Reshaping a minibinder against a molybdopterin converting factor

The starting design is a helical minibinder of 82 residues that rests its second, third and fourth helices against the strands and loops of its target, the small subunit of molybdopterin converting factor from Promicromonosporaceae. All structures and binding outcomes here are computed predictions, not laboratory measurements.

Target sequence: MPDQPTMTDRPIGQPTSEPTTGQDTQPVGLRYFAAARAALGRSEETLTVPPGATVADVVARLAAATPAAEPVLARCSVLLDGRRAAPADVVPAGASLDLLPPFAGG

Starting binder: PRREVLRMIREAKSDEELIRIFDENFEEIVRIAEALLKKLGNSPEDIADYLSPFKRPKTTQHSFFLIMAAQMKANGNFALLQ

In silico complex, binder last:
Amino acid sequence: MPDQPTMTDRPIGQPTSEPTTGQDTQPVGLRYFAAARAALGRSEETLTVPPGATVADVVARLAAATPAAEPVLARCSVLLDGRRAAPADVVPAGASLDLLPPFAGG
Amino acid sequence: PRREVLRMIREAKSDEELIRIFDENFEEIVRIAEALLKKLGNSPEDIADYLSPFKRPKTTQHSFFLIMAAQMKANGNFALLQ
């Protein structure tokens, strides 16, 4: 058993194996309304996305995971942290997206 | 008052003007949105869910209203509320 009870630096090249959670992906909260909720079968979820993912990337990922929802998702407006978002907007870590299908179909 | 508010939304030329209309007519705008969704056949539960952004902080309320107004203008379809 390693004998490192002290917090002294002992760099014999044998670190304690205490892995921390990786940061190659970032959490994004999603909320779905009306037809989007119905098509996805849930009202919310958390996804992890790569750094630099855009709103369009997140929506495309949802459509790929649930192809039957694509027609509804394609028509959604998106709020990013409560503000109108464009498809090219980058989604920061910990952001919230609201997917809002149109009021009327027409 | 409904038709007057709808006319103001239709005629507004900027987001700033729309936000002012929203702030001055919030209760009527909520009633308009409820009436539209009911006319389109949505259940009371679905209506409450869809309009829940109006219960969030003011910035979110404004953004949601701007999306709604844009959809109404893009469709050219204020007749749904007549």

Target residues are labelled as such, and all others belong to the binder. A33, L36, L37, Y50 and M68 gather around target F103. On helix 3, D46 and D49 pair with target R37. Helix 4 runs along the target loop containing G82, R83 and R84. Each mutant is built on, and compared with, the template, meaning the best design so far.

The first mutant combines D49S, Y50F and R56G. D49 pairs with target R37 and hydrogen-bonds to the backbone of target A34. Y50 lies against target A34 and F103 and bonds to the backbone of target P101, while loop residue R56 pairs with target D98. The mutant ranks lower. It has no reliable placement, plausibly because all three swaps remove polar anchors.

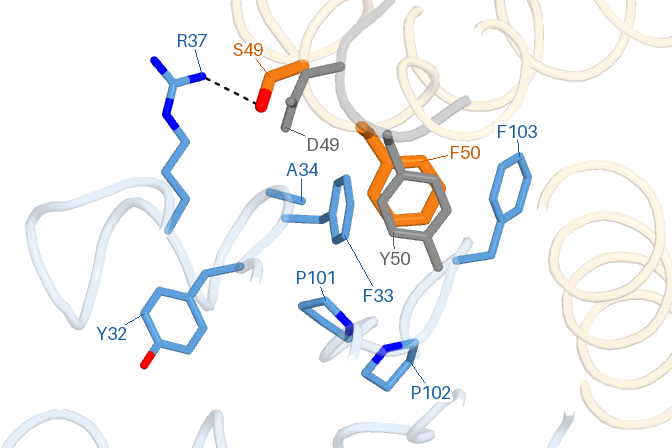
Y50F and D49S near target A34, R37 and P101, with old side chains gray, new ones orange and target residues blue. Throughout, dashed lines are the polar contacts of just the one model drawn; the text goes by what most predictions agree on, which may be fewer bonds.

Next come D15W, Y50I and R56N. D15, on helix 2, forms a salt bridge with target R84, Y50 meets target F103, and R56 pairs with target D98. The mutant is far inferior by the score. Its binding mode is uncertain, and the lost charges or the lost ring could be responsible.

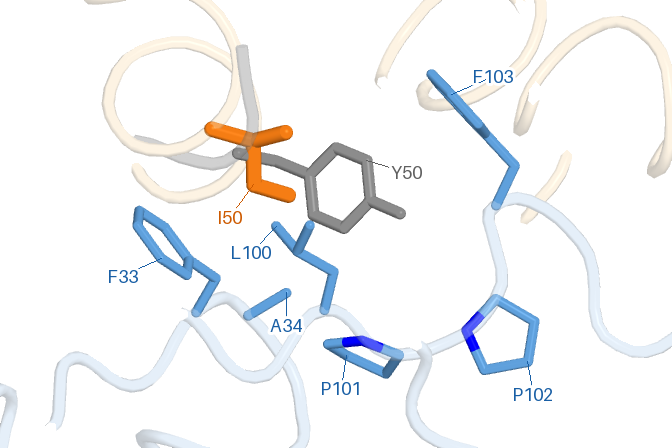
Y50I, overlaid on the earlier design's pose, near target A34, P101 and F103.

S63M changes a helix 4 serine that bonds to the backbone of target G82 and touches target R83. The swap is predicted to be strongly deleterious. No dependable pose emerges, which suggests that methionine is too large to sit so near the target loop.

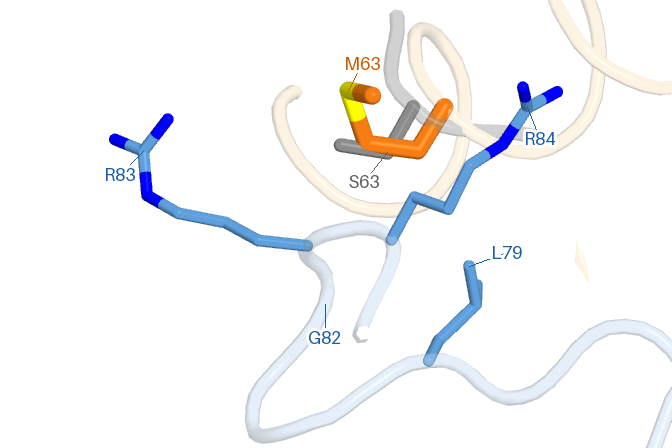
S63M beside target L79, G82, R83 and R84.

L66Y replaces a helix 4 leucine resting on target R84. The mutant underperforms in silico. Tyrosine rests on the same arginine, so the contacts do not explain the drop.

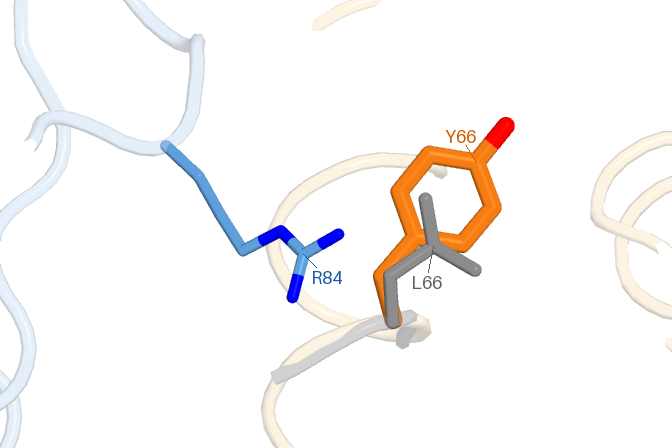
L66Y beside target R84.

D15E, S63Y and Q71Y arrive together. D15 pairs with target R84, S63 bonds to target G82, and Q71, on helix 4, touches target P102 and bonds to the backbone of target F103. The mutant ranks far lower and cannot be placed with confidence. Bulk at position 63 is again a suspect, although the other swaps may contribute.

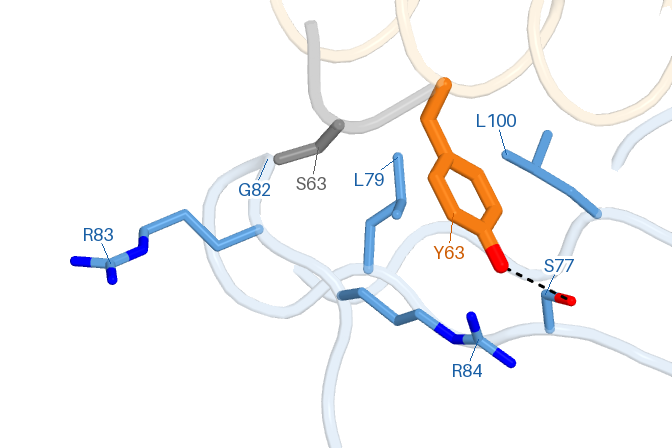
S63Y near target L79, G82, R83 and R84.

D49I puts isoleucine in place of the aspartate that holds target A34 and R37. It is predicted to destabilize the complex greatly. The pose is unresolved, probably because a hydrocarbon side chain can supply neither the salt bridge nor the hydrogen bond.

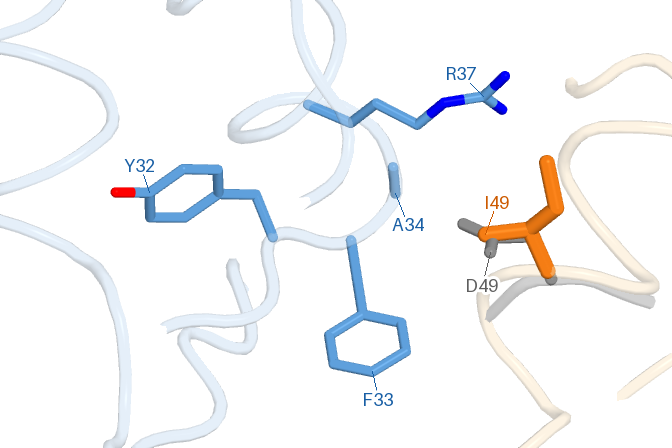
D49I near target F33, A34 and R37.

A33Y enlarges a helix 2 alanine that touches target F103. The mutant is inferior by the score. The tyrosine finds no lasting partner on the target, and T59 leaves target R83, although L40 reaches target F103 and E45 pairs with target R37. The ring may not fit where the methyl group does.

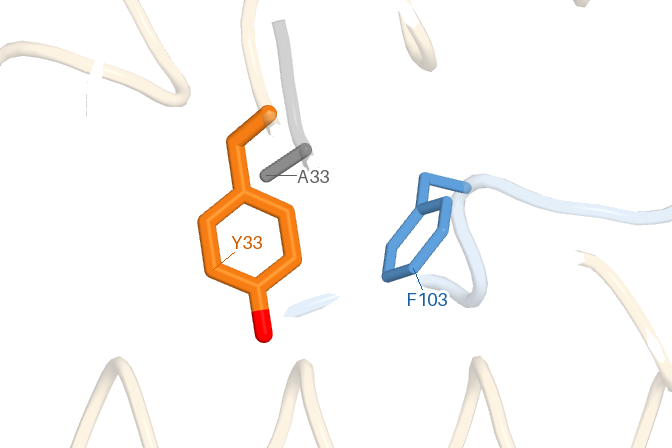
A33Y beside target F103.

Another mutant carries D15I, P53D and Q71V. D15 pairs with target R84, P53 on helix 3 grazes target F33 and L100, and Q71 bonds to target F103. It underperforms badly in silico. With no trustworthy pose, we can only suspect the loss of polar groups at positions 15 and 71, or the new charge at 53.

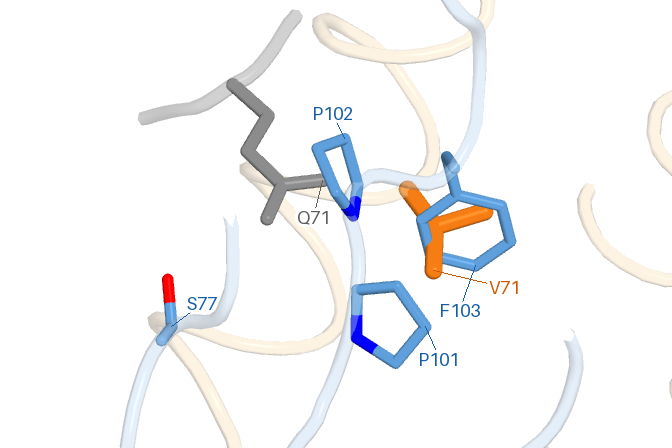
Q71V, overlaid on the earlier design's pose, near target P102 and F103.

M68L exchanges a helix 4 methionine that lies against target F103. The mutant is far superior by the score and becomes the template. Leucine keeps that contact, while L40 gains target F103, Y50 gains target L100, and A33 loses target F103. T60 takes over from S63 in bonding to the backbone of target G82. The shorter, less flexible leucine probably lets the surrounding side chains settle more snugly.

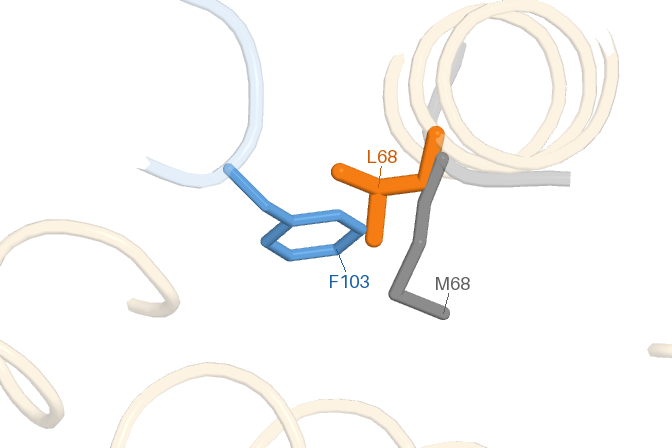
M68L beside target F103.

N42Q lengthens a loop residue that only brushes target A104. The swap is predicted to be beneficial and is carried forward. Glutamine lightly touches target F103, and Q71 now packs against that residue too. A small adjustment around the ring may be the cause, but the contacts offer little evidence.

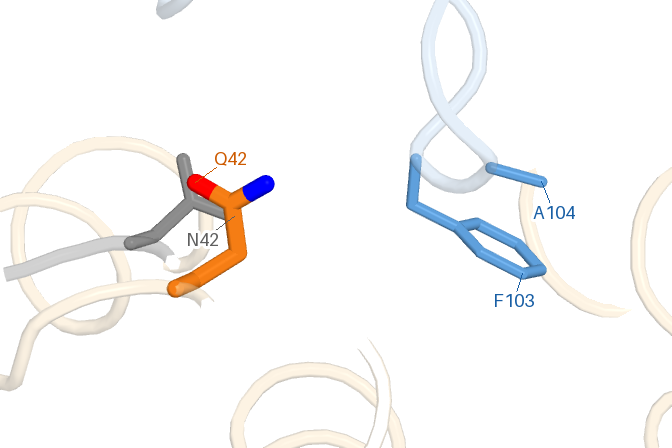
N42Q near target F103 and A104.

D46S, S63G and Q71E follow. In this template D46 pairs with target R37, S63 touches target R83 and R84 and bonds to the latter's backbone, and Q71 holds target P102 and F103. The mutant ranks far lower. S46 has no stable contact, G63 only skims the target, and E71 keeps the packing without the backbone bond. R56 also parts from target D98, and T60 from target G82, so the cost may be spread across the interface.

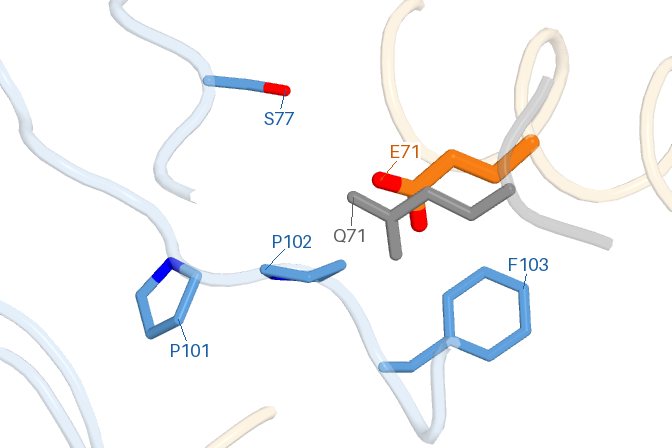
Q71E near target S77, P102 and F103.

D46S alone changes just that partner of target R37. The swap is predicted to be deleterious. Serine makes no persistent contact, so the missing salt bridge is the likely cause. The drop is smaller than the triple mutant's, implying that the other swaps add to the cost there.

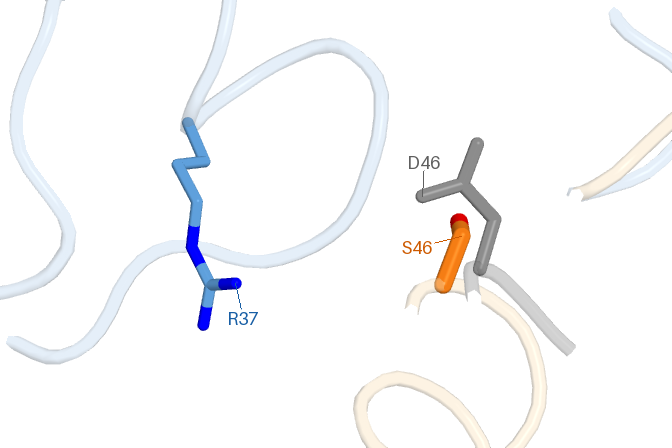
D46S beside target R37.

R56D, T59D and L68M come next. R56 pairs with target D98 but sits near the positive target R31, T59 on helix 4 grazes target G82 and R83, and L68 meets target F103. The set is predicted to destabilize the complex severely. D56 pairs with target R31 but now faces the negative target D98, D59 pairs with target R83, and T60 loses its bond to target G82. M68 still touches target F103, yet undoing the leucine swap may outweigh the new salt bridges.

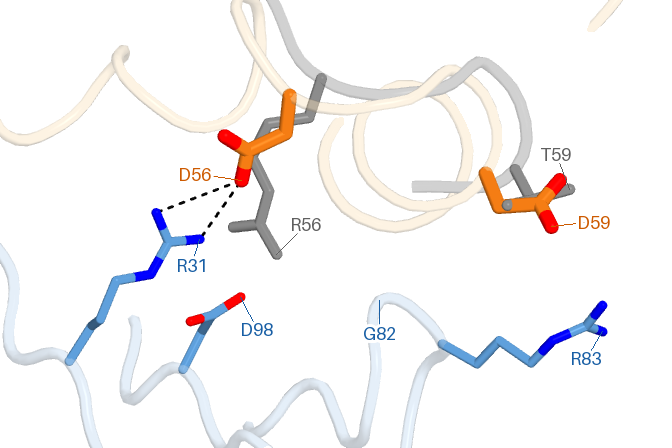
R56D and T59D near target R31, G82, R83 and D98.

S63W replaces the serine lying against target R83 and bonded to the backbone of target R84. The mutant is far inferior by the score. Tryptophan touches target G82, R83 and R84 but loses the hydrogen bond. As with methionine and tyrosine, size is the probable problem.

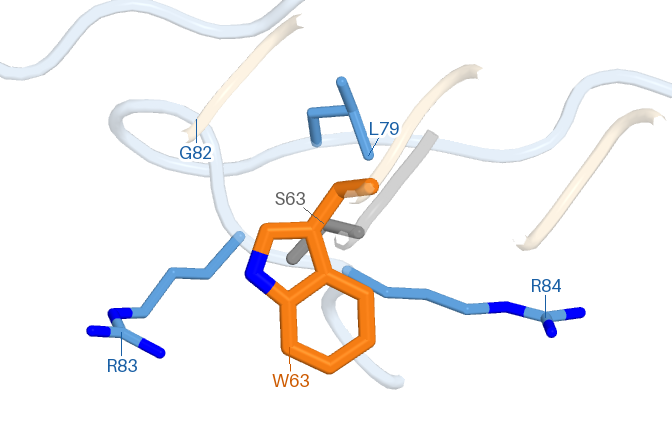
S63W beside target G82, R83 and R84.

P53Q is now combined with S63G and Q71E. P53 rests on target F33, S63 on target R83 and R84, and Q71 on target P102 and F103. The mutant outperforms the template in silico, and all three swaps are kept. Q53 retains target F33 and hydrogen-bonds to target R31 and D98, G63 skims the loop, and E71 keeps both packing and backbone bond. Q42 bonds to the backbone of target F103, E45 pairs with target R37, and D46 touches target A34. Meanwhile L36 leaves target F103, Y50 loses its bond to target P101, and R56 loses its bridge to target D98.

S63G and Q71E also appear in a mutant that ranks far lower, so context matters. An amide both donates and accepts hydrogen bonds, which may suit Q53 to its oppositely charged partners, but no mutant isolates that swap.

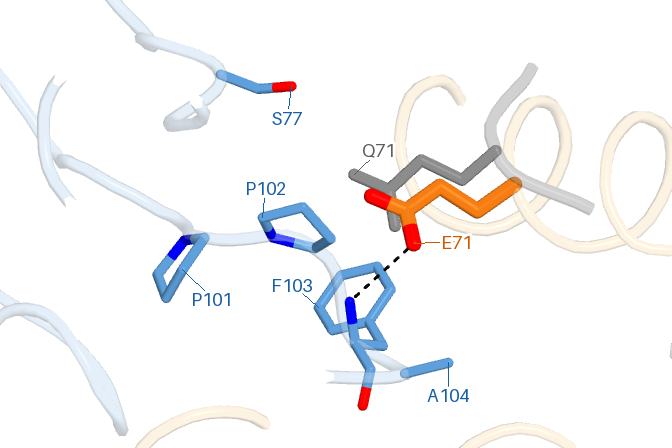
Q71E near target P102, F103 and A104.

R56K changes an arginine that now leans on target R31 despite their like charges. The swap is predicted to be neutral, and the template stays. Lysine remains near that charge, Q53 loses its bond to target R31, and F64 leaves target L100. Keeping the same charge may be why so little changes in rank.

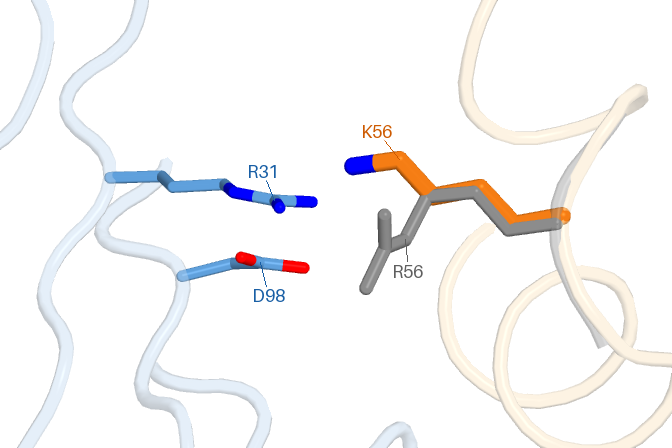
R56K near target R31 and D98.

The best design overall carries N42Q, P53Q, S63G, M68L and Q71E. It ranks far higher than the start, and its interface is predicted with confidence.

Final binder: PRREVLRMIREAKSDEELIRIFDENFEEIVRIAEALLKKLGQSPEDIADYLSQFKRPKTTQHGFFLILAAEMKANGNFALLQ

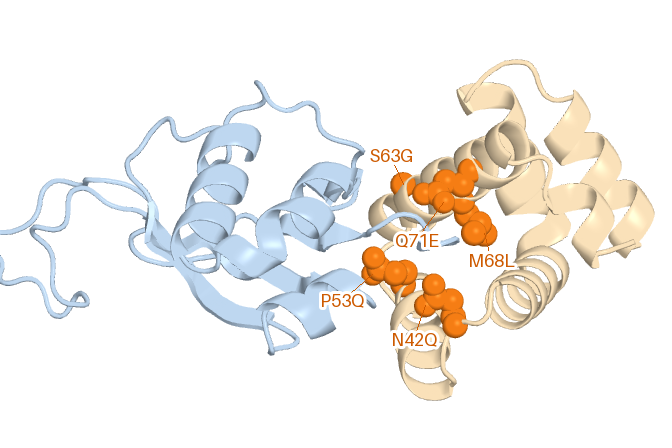
The final complex, with the target pale blue, the binder pale orange and side chains that differ from the start as orange spheres.

The predictions favor a hydrophobic pocket around target F103, built from L37, L40, Y50, F64, I67 and L68, with leucine much preferred to methionine at 68. Polar side chains at 42 and 71 bond to the backbone of that same target residue. They also favor acids facing target R37, with single swaps supporting both D46 and D49. Glutamine at 53, spanning target R31 and D98, and aspartate at 15, facing target R84, belong to the favored pattern, though both are tested only in combination.

Position 63 is best kept small, as serine or glycine. The predictions argue against bulk there, against tyrosine at 33 or 66, and against trading the acids at 46 and 49 for uncharged side chains.